# Designing a minibinder against SkfH

The target was the thioredoxin-like protein SkfH from Bacillus subtilis.

Target sequence: MKDEQMLTEWPSHLPWLNQSQNDFTFPSDTYLLLYFWSMSCPNCHQLTDKVLQDIKDMNVKVIGVHVPYIEEEKSMEVVLTYALDRGLAIPIVLDQNYEIVTTCHVQGIPSFCLLSQYGQIITKTMGDVGWDKMLKKIAGL

Starting binder: NEEEREELRELAEELFYELLEQFREEHEGDEDFESLDLSSIYPVIAMKLEEYIEGMSEEERKIIQEAFYETYKELQ

Folding the sequences together gives this model.
């Protein structure tokens, strides 16, 4: 298996919104849920609200990984404006060059990648059905 | 010049269908991927495009990336 199993440190120089990478060092106090999404992803608009509601009382921290469809969406100002308009206050890392996408071997969005406290990829799922599967996995932790 | 720009736009369209075909071939037989709409996979094939054009000038990359995105949008 070509190994995209670990995210033990964040790519340097990526911009973050709402929090910073210094708040998410490994080992982590909790499991981490990477939510791969985009402002241009039609399915992501409704799914984001469901994700945040479903996990609000669970012992997992959500980090949004913004995946750009076009060059303009790499802009911190563009993504920040979108997040403010939608009231999206989770930490967001802007994956400008698809580094986190590559490390996690993400093959489509929306996608969900559950990380252990040590950055190991525990499970990865995709889409609405994938969210239901991920939620069951998180509930069993 | 405008002829060179048009050649880049034609290249972008060709690359779009080639990369989409490669993606679908790589996941052939995988039920999780057979029903995915194009909007779900677009950023992954856009990522592959960036690898292909890495050595080009900033102007050339912008022309190709914009035409690549427009090709995707026409199918939406």

All structures and binding outcomes described here were predicted by computation, and none came from an assay.

## Around the target's Tyr69 and Tyr98

Round 1 made Leu36→Ala and Met47→Arg. The binder's Leu36, in a loop, lay against target Met126, and its Met47, in helix 3, against target Tyr98 and Val101. The pair was predicted to be detrimental to binding relative to the parent sequence, meaning the best design so far, which was replaced only when a variant improved on it. Ala36 made no lasting contact, while Arg47 kept target Tyr98 but traded Val101 for packing and a hydrogen bond with Thr102. Lost hydrophobic contact at either site may have been the cost.

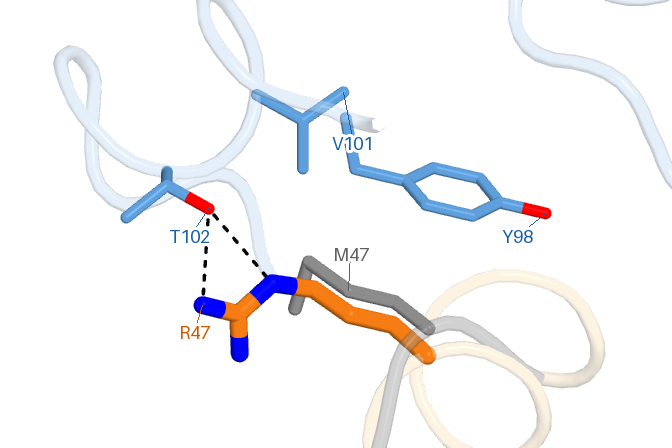
Met47→Arg, with the old side chain in gray, the new one in orange and target Tyr98, Val101 and Thr102 in blue. The close-ups each come from a single predicted structure, whose polar contacts are dashed; the text follows the consensus of the predictions, so the two can differ.

Round 2 made Tyr72→Ile in helix 4, where the tyrosine rested on target Tyr69. According to the prediction, this variant bound far worse than the parent sequence. It could not be placed reliably on the target, which suggested that a short, branched side chain could not replace the aromatic ring.

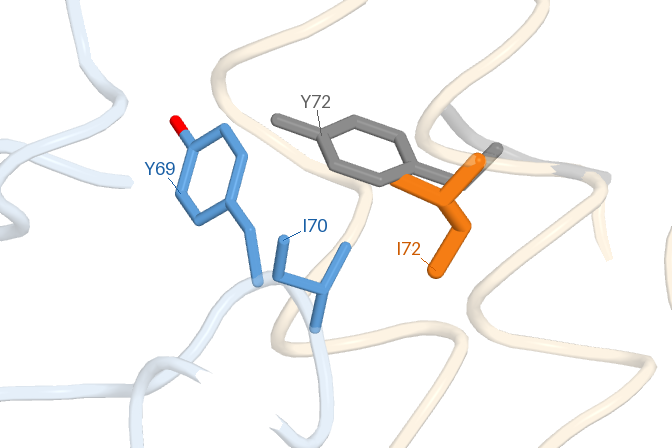
Tyr72→Ile near target Tyr69 and Ile70, with the old binder laid onto the new pose.

Round 3 combined Tyr42→Leu, Val44→His and Met47→Ile in helix 3 with Glu66→Tyr in helix 4. Tyr42 had touched target Tyr69, Val44 target Gln107, and Met47 target Tyr98 and Val101; Glu66 had no regular partner. Introducing these substitutions sharply lowered the predicted affinity. No dependable binding arrangement emerged, so the contacts could not reveal which change was responsible.

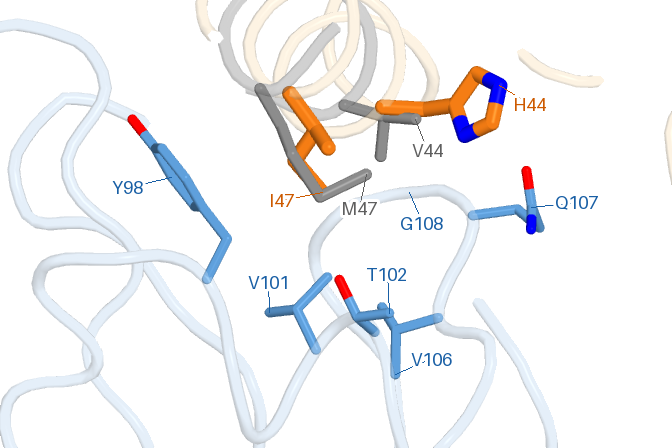
Met47→Ile and Val44→His near target Tyr98, Val101 and Gln107.

Round 4 made Asp37→Asn and Ser39→Val. The loop residue Asp37 grazed target Asn43, while Ser39, in helix 3, touched target Pro42 and made a backbone hydrogen bond to target Tyr69. The substitutions compromised the modelled affinity. Val39 kept the hydrogen bond but left the proline, and binder Pro43 lost target Ile109. A branched side chain may have unsettled this end of the helix, although neither change was tested alone.

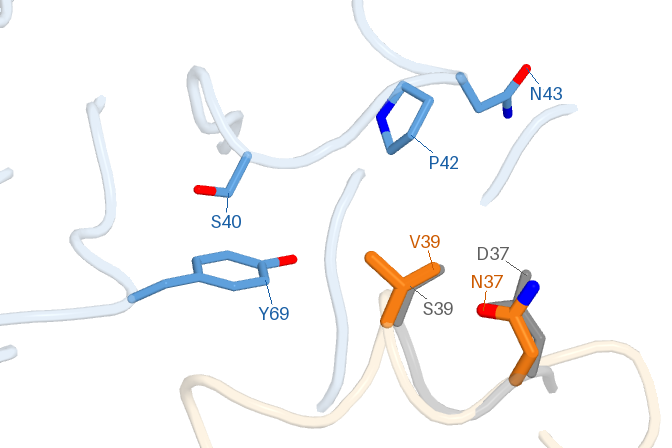
Ser39→Val and Asp37→Asn near target Pro42, Asn43 and Tyr69.

## The target's Gln107 and its neighbours

Round 5 made His27→Asn in helix 1, where the histidine hydrogen-bonded to target Gln107. The variant was predicted to be about as effective a binder as the parent sequence, and was not kept. Asn27 preserved the bond, so an amide apparently served as well as the ring, even though binder Phe33 lost its packing on target Gln107 and Met126.

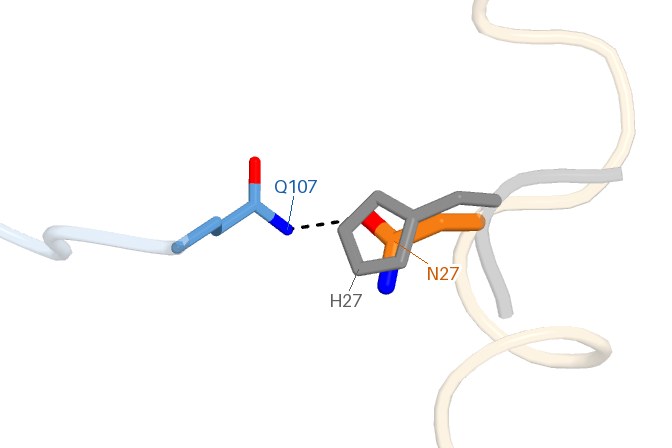
His27→Asn beside target Gln107.

Round 6 made Pro43→Trp and Met47→Ile in helix 3. Pro43 sat among target Val67, Tyr69 and Ile109, and Met47 spanned target Tyr98 and Val101. The pair was expected to be strongly detrimental to binding. Trp43 additionally reached target Tyr98, Val101, Val106 and Gln107, but Ile47 held only Tyr98, and binder Glu50 lost its salt bridge to target Lys74. The bulky indole may have disturbed the seating of the helix: touching more residues need not mean fitting better.

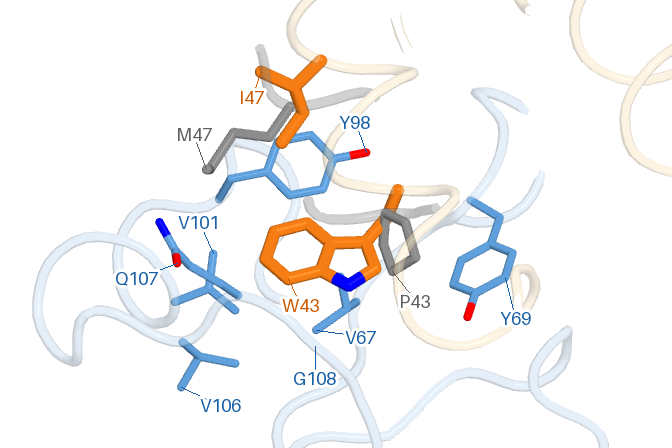
Pro43→Trp and Met47→Ile near target Val67, Tyr69, Tyr98 and Val101.

Round 7 combined Phe33→Ser in helix 2 with Pro43→Val, Val44→Tyr and Tyr72→Leu. Phe33 had touched target Gln107 and Met126, Pro43 target Val67, Tyr69 and Ile109, Val44 target Gln107, and Tyr72 target Tyr69. In the prediction, the variant bound far worse than the parent sequence. Ser33 and Leu72 only brushed the target, and Val43 exchanged target Ile109 for Tyr98. Removing the ring at position 72 echoed round 2, but any of the changes could have contributed.

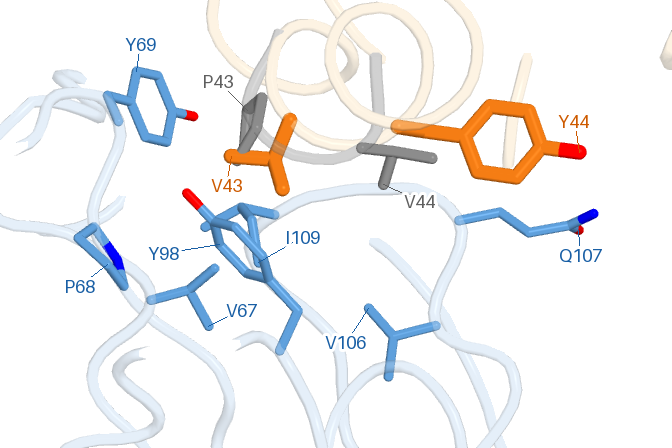
Pro43→Val and Val44→Tyr near target Val67, Tyr69, Tyr98, Gln107 and Ile109.

Round 8 made His27→Tyr, Leu36→Trp, Met47→Leu and Gln65→Lys. On the target, His27 had bonded to Gln107, Leu36 had touched Met126, Met47 had covered Tyr98 and Val101, and Gln65, in helix 4, had skimmed Glu71. Introducing the set lowered the computed affinity. Trp36 added target Gly108 and Lys65 paired with target Glu71, but the lysine also approached target Lys74, and Leu47 missed target Val101. Charge repulsion and lost packing may have outweighed the gains.

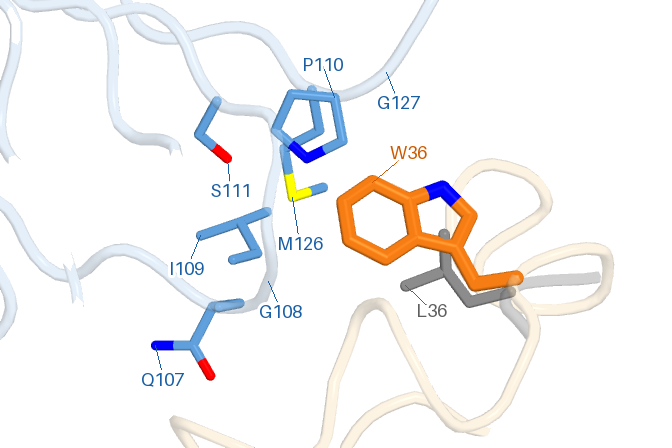
Leu36→Trp near target Gly108, Pro110 and Met126.

## Along helix 3 and the target's Ile109 loop

Round 9 made Ser40→Gly and Glu54→Pro in helix 3. Binder Ser40 hydrogen-bonded to the backbone of target Ile109 through both its backbone and its hydroxyl, whereas Glu54 had no lasting contact. The substitutions left the predicted affinity about the same, and the parent sequence stayed. Gly40 retained the backbone bond, and binder Glu31 gained a salt bridge to target Lys133, while some packing was lost elsewhere. Since proline tends to disrupt a helix from within, opposing effects may have cancelled.

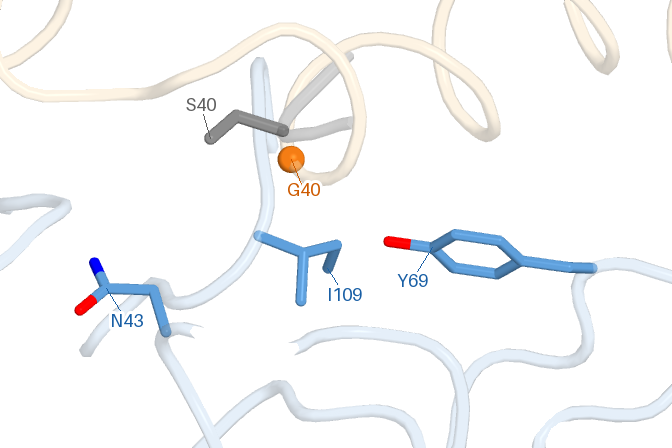
Ser40→Gly near target Asn43, Tyr69 and Ile109.

Round 10 combined His27→Ser, Asp32→Met, Ser39→Leu and Tyr72→Pro. His27 had bonded to target Gln107, Asp32 in helix 2 had grazed target Met126, Ser39 had met target Pro42 and Tyr69, and Tyr72 had leaned on that same tyrosine. The variant was modelled as a far weaker binder than the parent sequence. Its placement was too uncertain to interpret, though losing Tyr72 was again a plausible contributor.

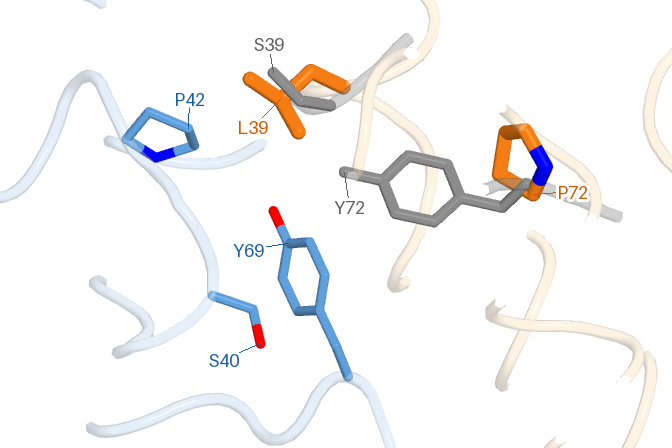
Ser39→Leu and Tyr72→Pro near target Ser40, Pro42 and Tyr69.

Round 11 made Phe23→Asn and Met47→Val. Phe23, in helix 1, lay against target Gln107, and Met47 against target Tyr98 and Val101. The pair was predicted to be roughly neutral for binding and was not kept. Asn23 lost contact with the target, and Val47 reached only target Tyr98. Neither old side chain therefore seemed indispensable, a caution against blaming earlier losses on position 47 alone.

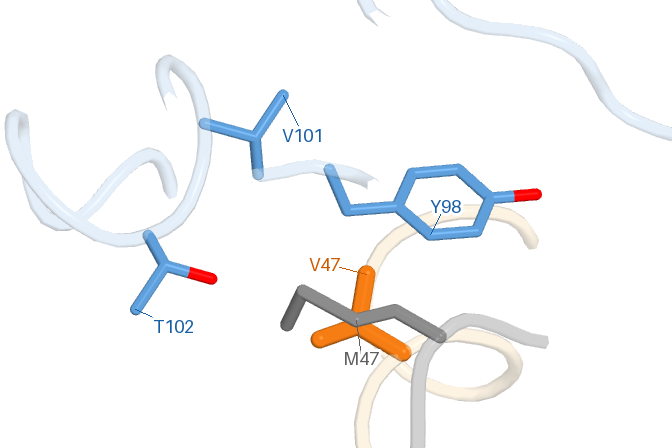
Met47→Val near target Tyr98, Val101 and Thr102.

Round 12 made Ile41→Phe in helix 3, where the isoleucine lightly touched target Gln107. According to the prediction, the variant probably bound worse than the parent sequence. Phe41 reached target Met126, but binder Phe23, Pro43 and Met47 lost target Gln107, Ile109 and Val101, respectively. Accommodating the ring may have shifted the rest of the interface.

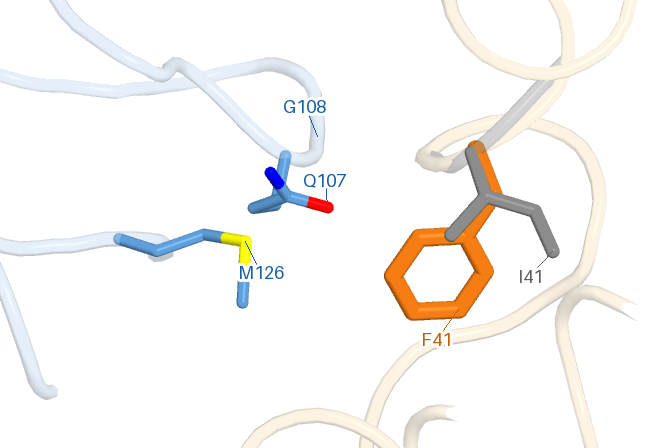
Ile41→Phe near target Gln107, Gly108 and Met126.

Round 13 made Ser35→Lys, Ser40→Gly, Tyr42→Phe and Met47→Ala. Ser35, in helix 2, had no regular partner; Ser40 bonded to target Ile109, Tyr42 touched target Tyr69, and Met47 touched target Tyr98 and Val101. Introducing these substitutions lowered the expected affinity. Gly40 kept the backbone bond and Phe42 the ring contact, but Ala47 fell short of target Val101. Thinner packing was one possible cause, although the effects could not be separated.

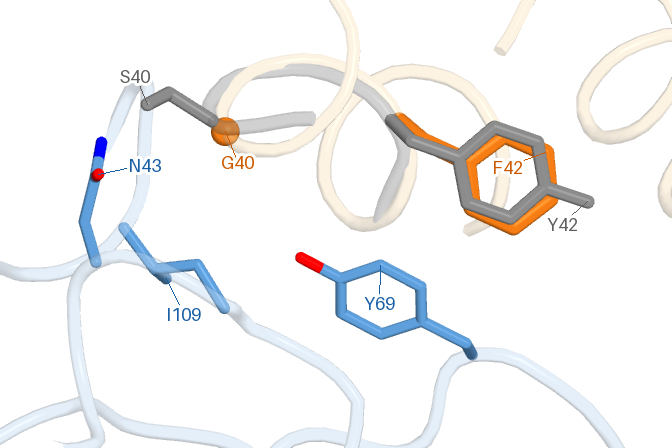
Ser40→Gly and Tyr42→Phe near target Asn43, Tyr69 and Ile109.

Round 14 made Ser40→Gly alone, at the serine whose backbone and hydroxyl both bonded to target Ile109. The substitution boosted the predicted affinity, and this variant became the parent sequence. The backbone bond survived, binder His27 packed against target Gln107, and binder Glu31 reached target Val129 and Lys133, although binder Phe33, Ser39 and Pro43 gave up some packing. Removing the side chain may have let the binder settle differently against the loop. By comparison, Glu54→Pro appeared to have masked this benefit in round 9.

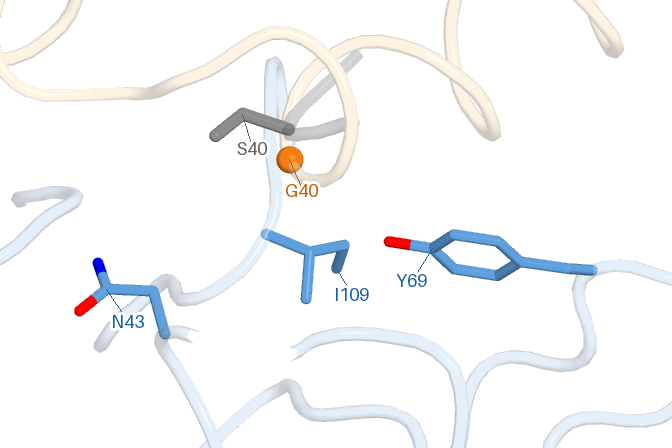
Ser40→Gly with target Asn43, Tyr69 and Ile109.

## The flanks at target Met126 and Tyr69

Round 15 made Leu36→Ala and Tyr69→Phe. In the new parent sequence, Leu36 touched target Gly108 and Met126, and the binder's own Tyr69, in helix 4, touched target Ile70. The variant was predicted to be a far weaker binder. Phe69 still met target Ile70 and added target Tyr69, whereas Ala36 held nothing. Together with round 1, this pointed toward the missing leucine, without excluding a role for the tyrosine's hydroxyl.

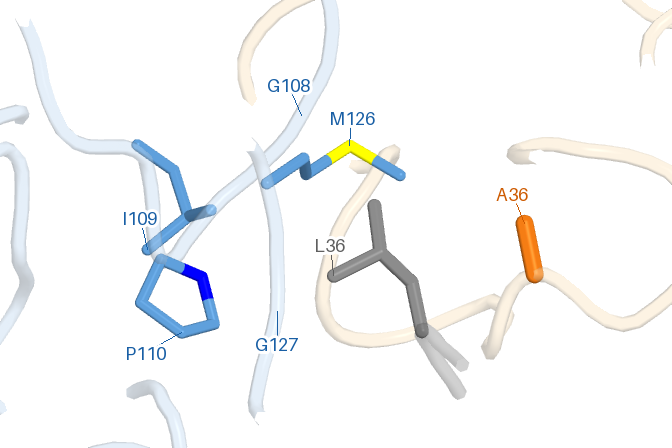
Leu36→Ala near target Gly108, Pro110 and Met126.

Round 16 combined Asp32→Glu, Ser39→Ala, Glu50→Asp and Glu51→Arg. Asp32 by then touched target Met126 and Lys133, hydrogen-bonding to the backbone of the first and forming a salt bridge with the second. Ser39 had its backbone bond to target Tyr69, and the helix 3 glutamates had no lasting contacts. The set was computed to be slightly beneficial for binding, and all four substitutions were carried forward. Glu32 kept the aspartate's interactions and also reached target Thr125, Val129 and Gly130, while Ala39 kept the backbone bond. The longer acid plausibly fitted better, but its contribution was not isolated.

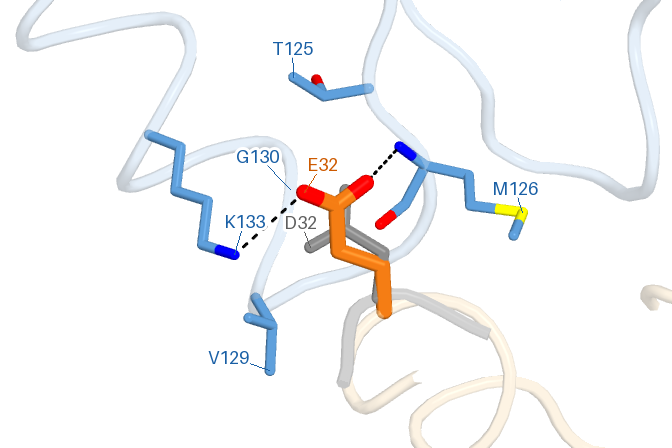
Asp32→Glu near target Thr125, Met126, Val129, Gly130 and Lys133.

Round 17 made Ala46→Arg in helix 3, where the alanine had no regular target contact. According to the prediction, the variant bound about as well as the parent sequence, which stayed unchanged. Arg46 hydrogen-bonded to the backbone of target Tyr69, a gain perhaps offset by the cost of ordering and desolvating a long, charged side chain.

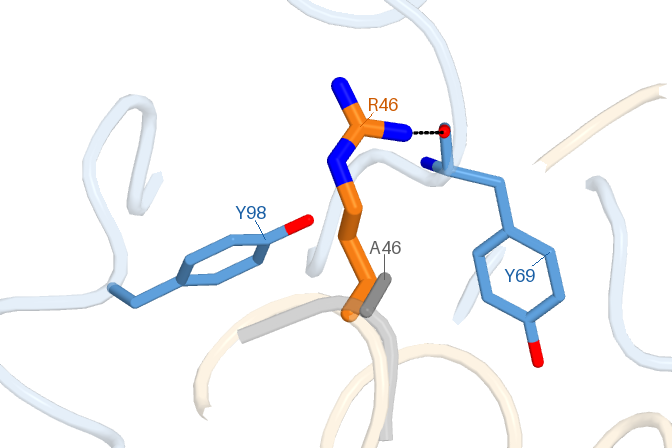
Ala46→Arg near target Tyr69 and Tyr98.

Round 18 paired Phe23→Ile with Ala46→Arg. Phe23 rested on target Gln107, and Ala46 still had no partner. Introducing both raised the predicted affinity, and both were kept. Arg46 again bonded to the backbone of target Tyr69, while Ile23 only skimmed target Gln107. Since the arginine alone had been neutral, the gain seemed to require Ile23, by itself or in concert with Arg46. The contacts did not explain why.

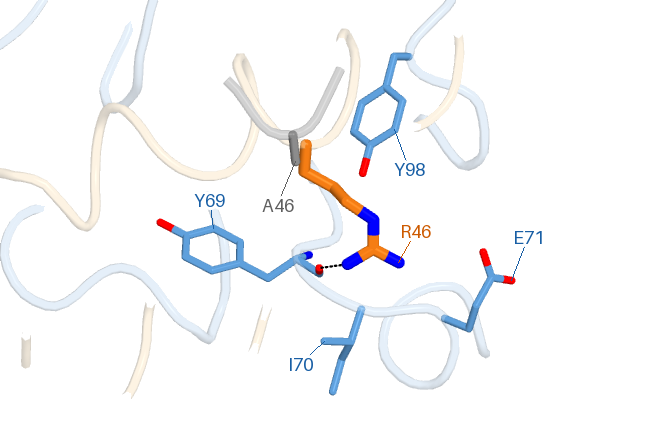
Ala46→Arg near target Tyr69, Ile70, Glu71 and Tyr98.

## The whole interface

The best design came from round 18 and carried Phe23→Ile, Asp32→Glu, Ser39→Ala, Ser40→Gly, Ala46→Arg, Glu50→Asp and Glu51→Arg. It was predicted to bind far better than the starting binder, with a confidently modelled interface.

Final binder: NEEEREELRELAEELFYELLEQIREEHEGDEEFESLDLAGIYPVIRMKLDRYIEGMSEEERKIIQEAFYETYKELQ

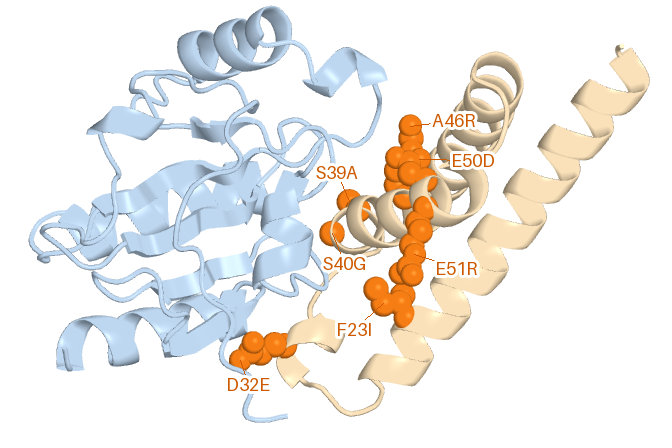
The final complex, with the target in pale blue, the binder in pale orange and the side chains that differ from the start as orange spheres.

The predictions favored small residues where helix 3 met the target: glycine at binder position 40, bonded backbone to backbone with target Ile109, a small residue at 39, and proline at 43 among target Val67, Tyr69 and Ile109. Aromatic rings at binder positions 42 and 72 lay against target Tyr69, with the clearest evidence for Tyr72, and binder Tyr69 covered target Ile70.

On the other flank, they favored hydrophobic Leu36 and Phe33 against target Met126, and an acid at position 32 reaching that residue's backbone and target Lys133. Binder His27 and Val44 met target Gln107, with asparagine tolerated at 27. Met47 covered target Tyr98 and Val101, although valine was tolerated there in one pairing, and Ile23 with Arg46 was favored as a combination.

The predictions disfavored variants that replaced Tyr72, cut Leu36 to alanine, or put bulkier side chains at binder positions 39, 43, 44 and probably 41. Most of these warnings came from combined substitutions, so they applied more firmly to the combinations than to any single residue.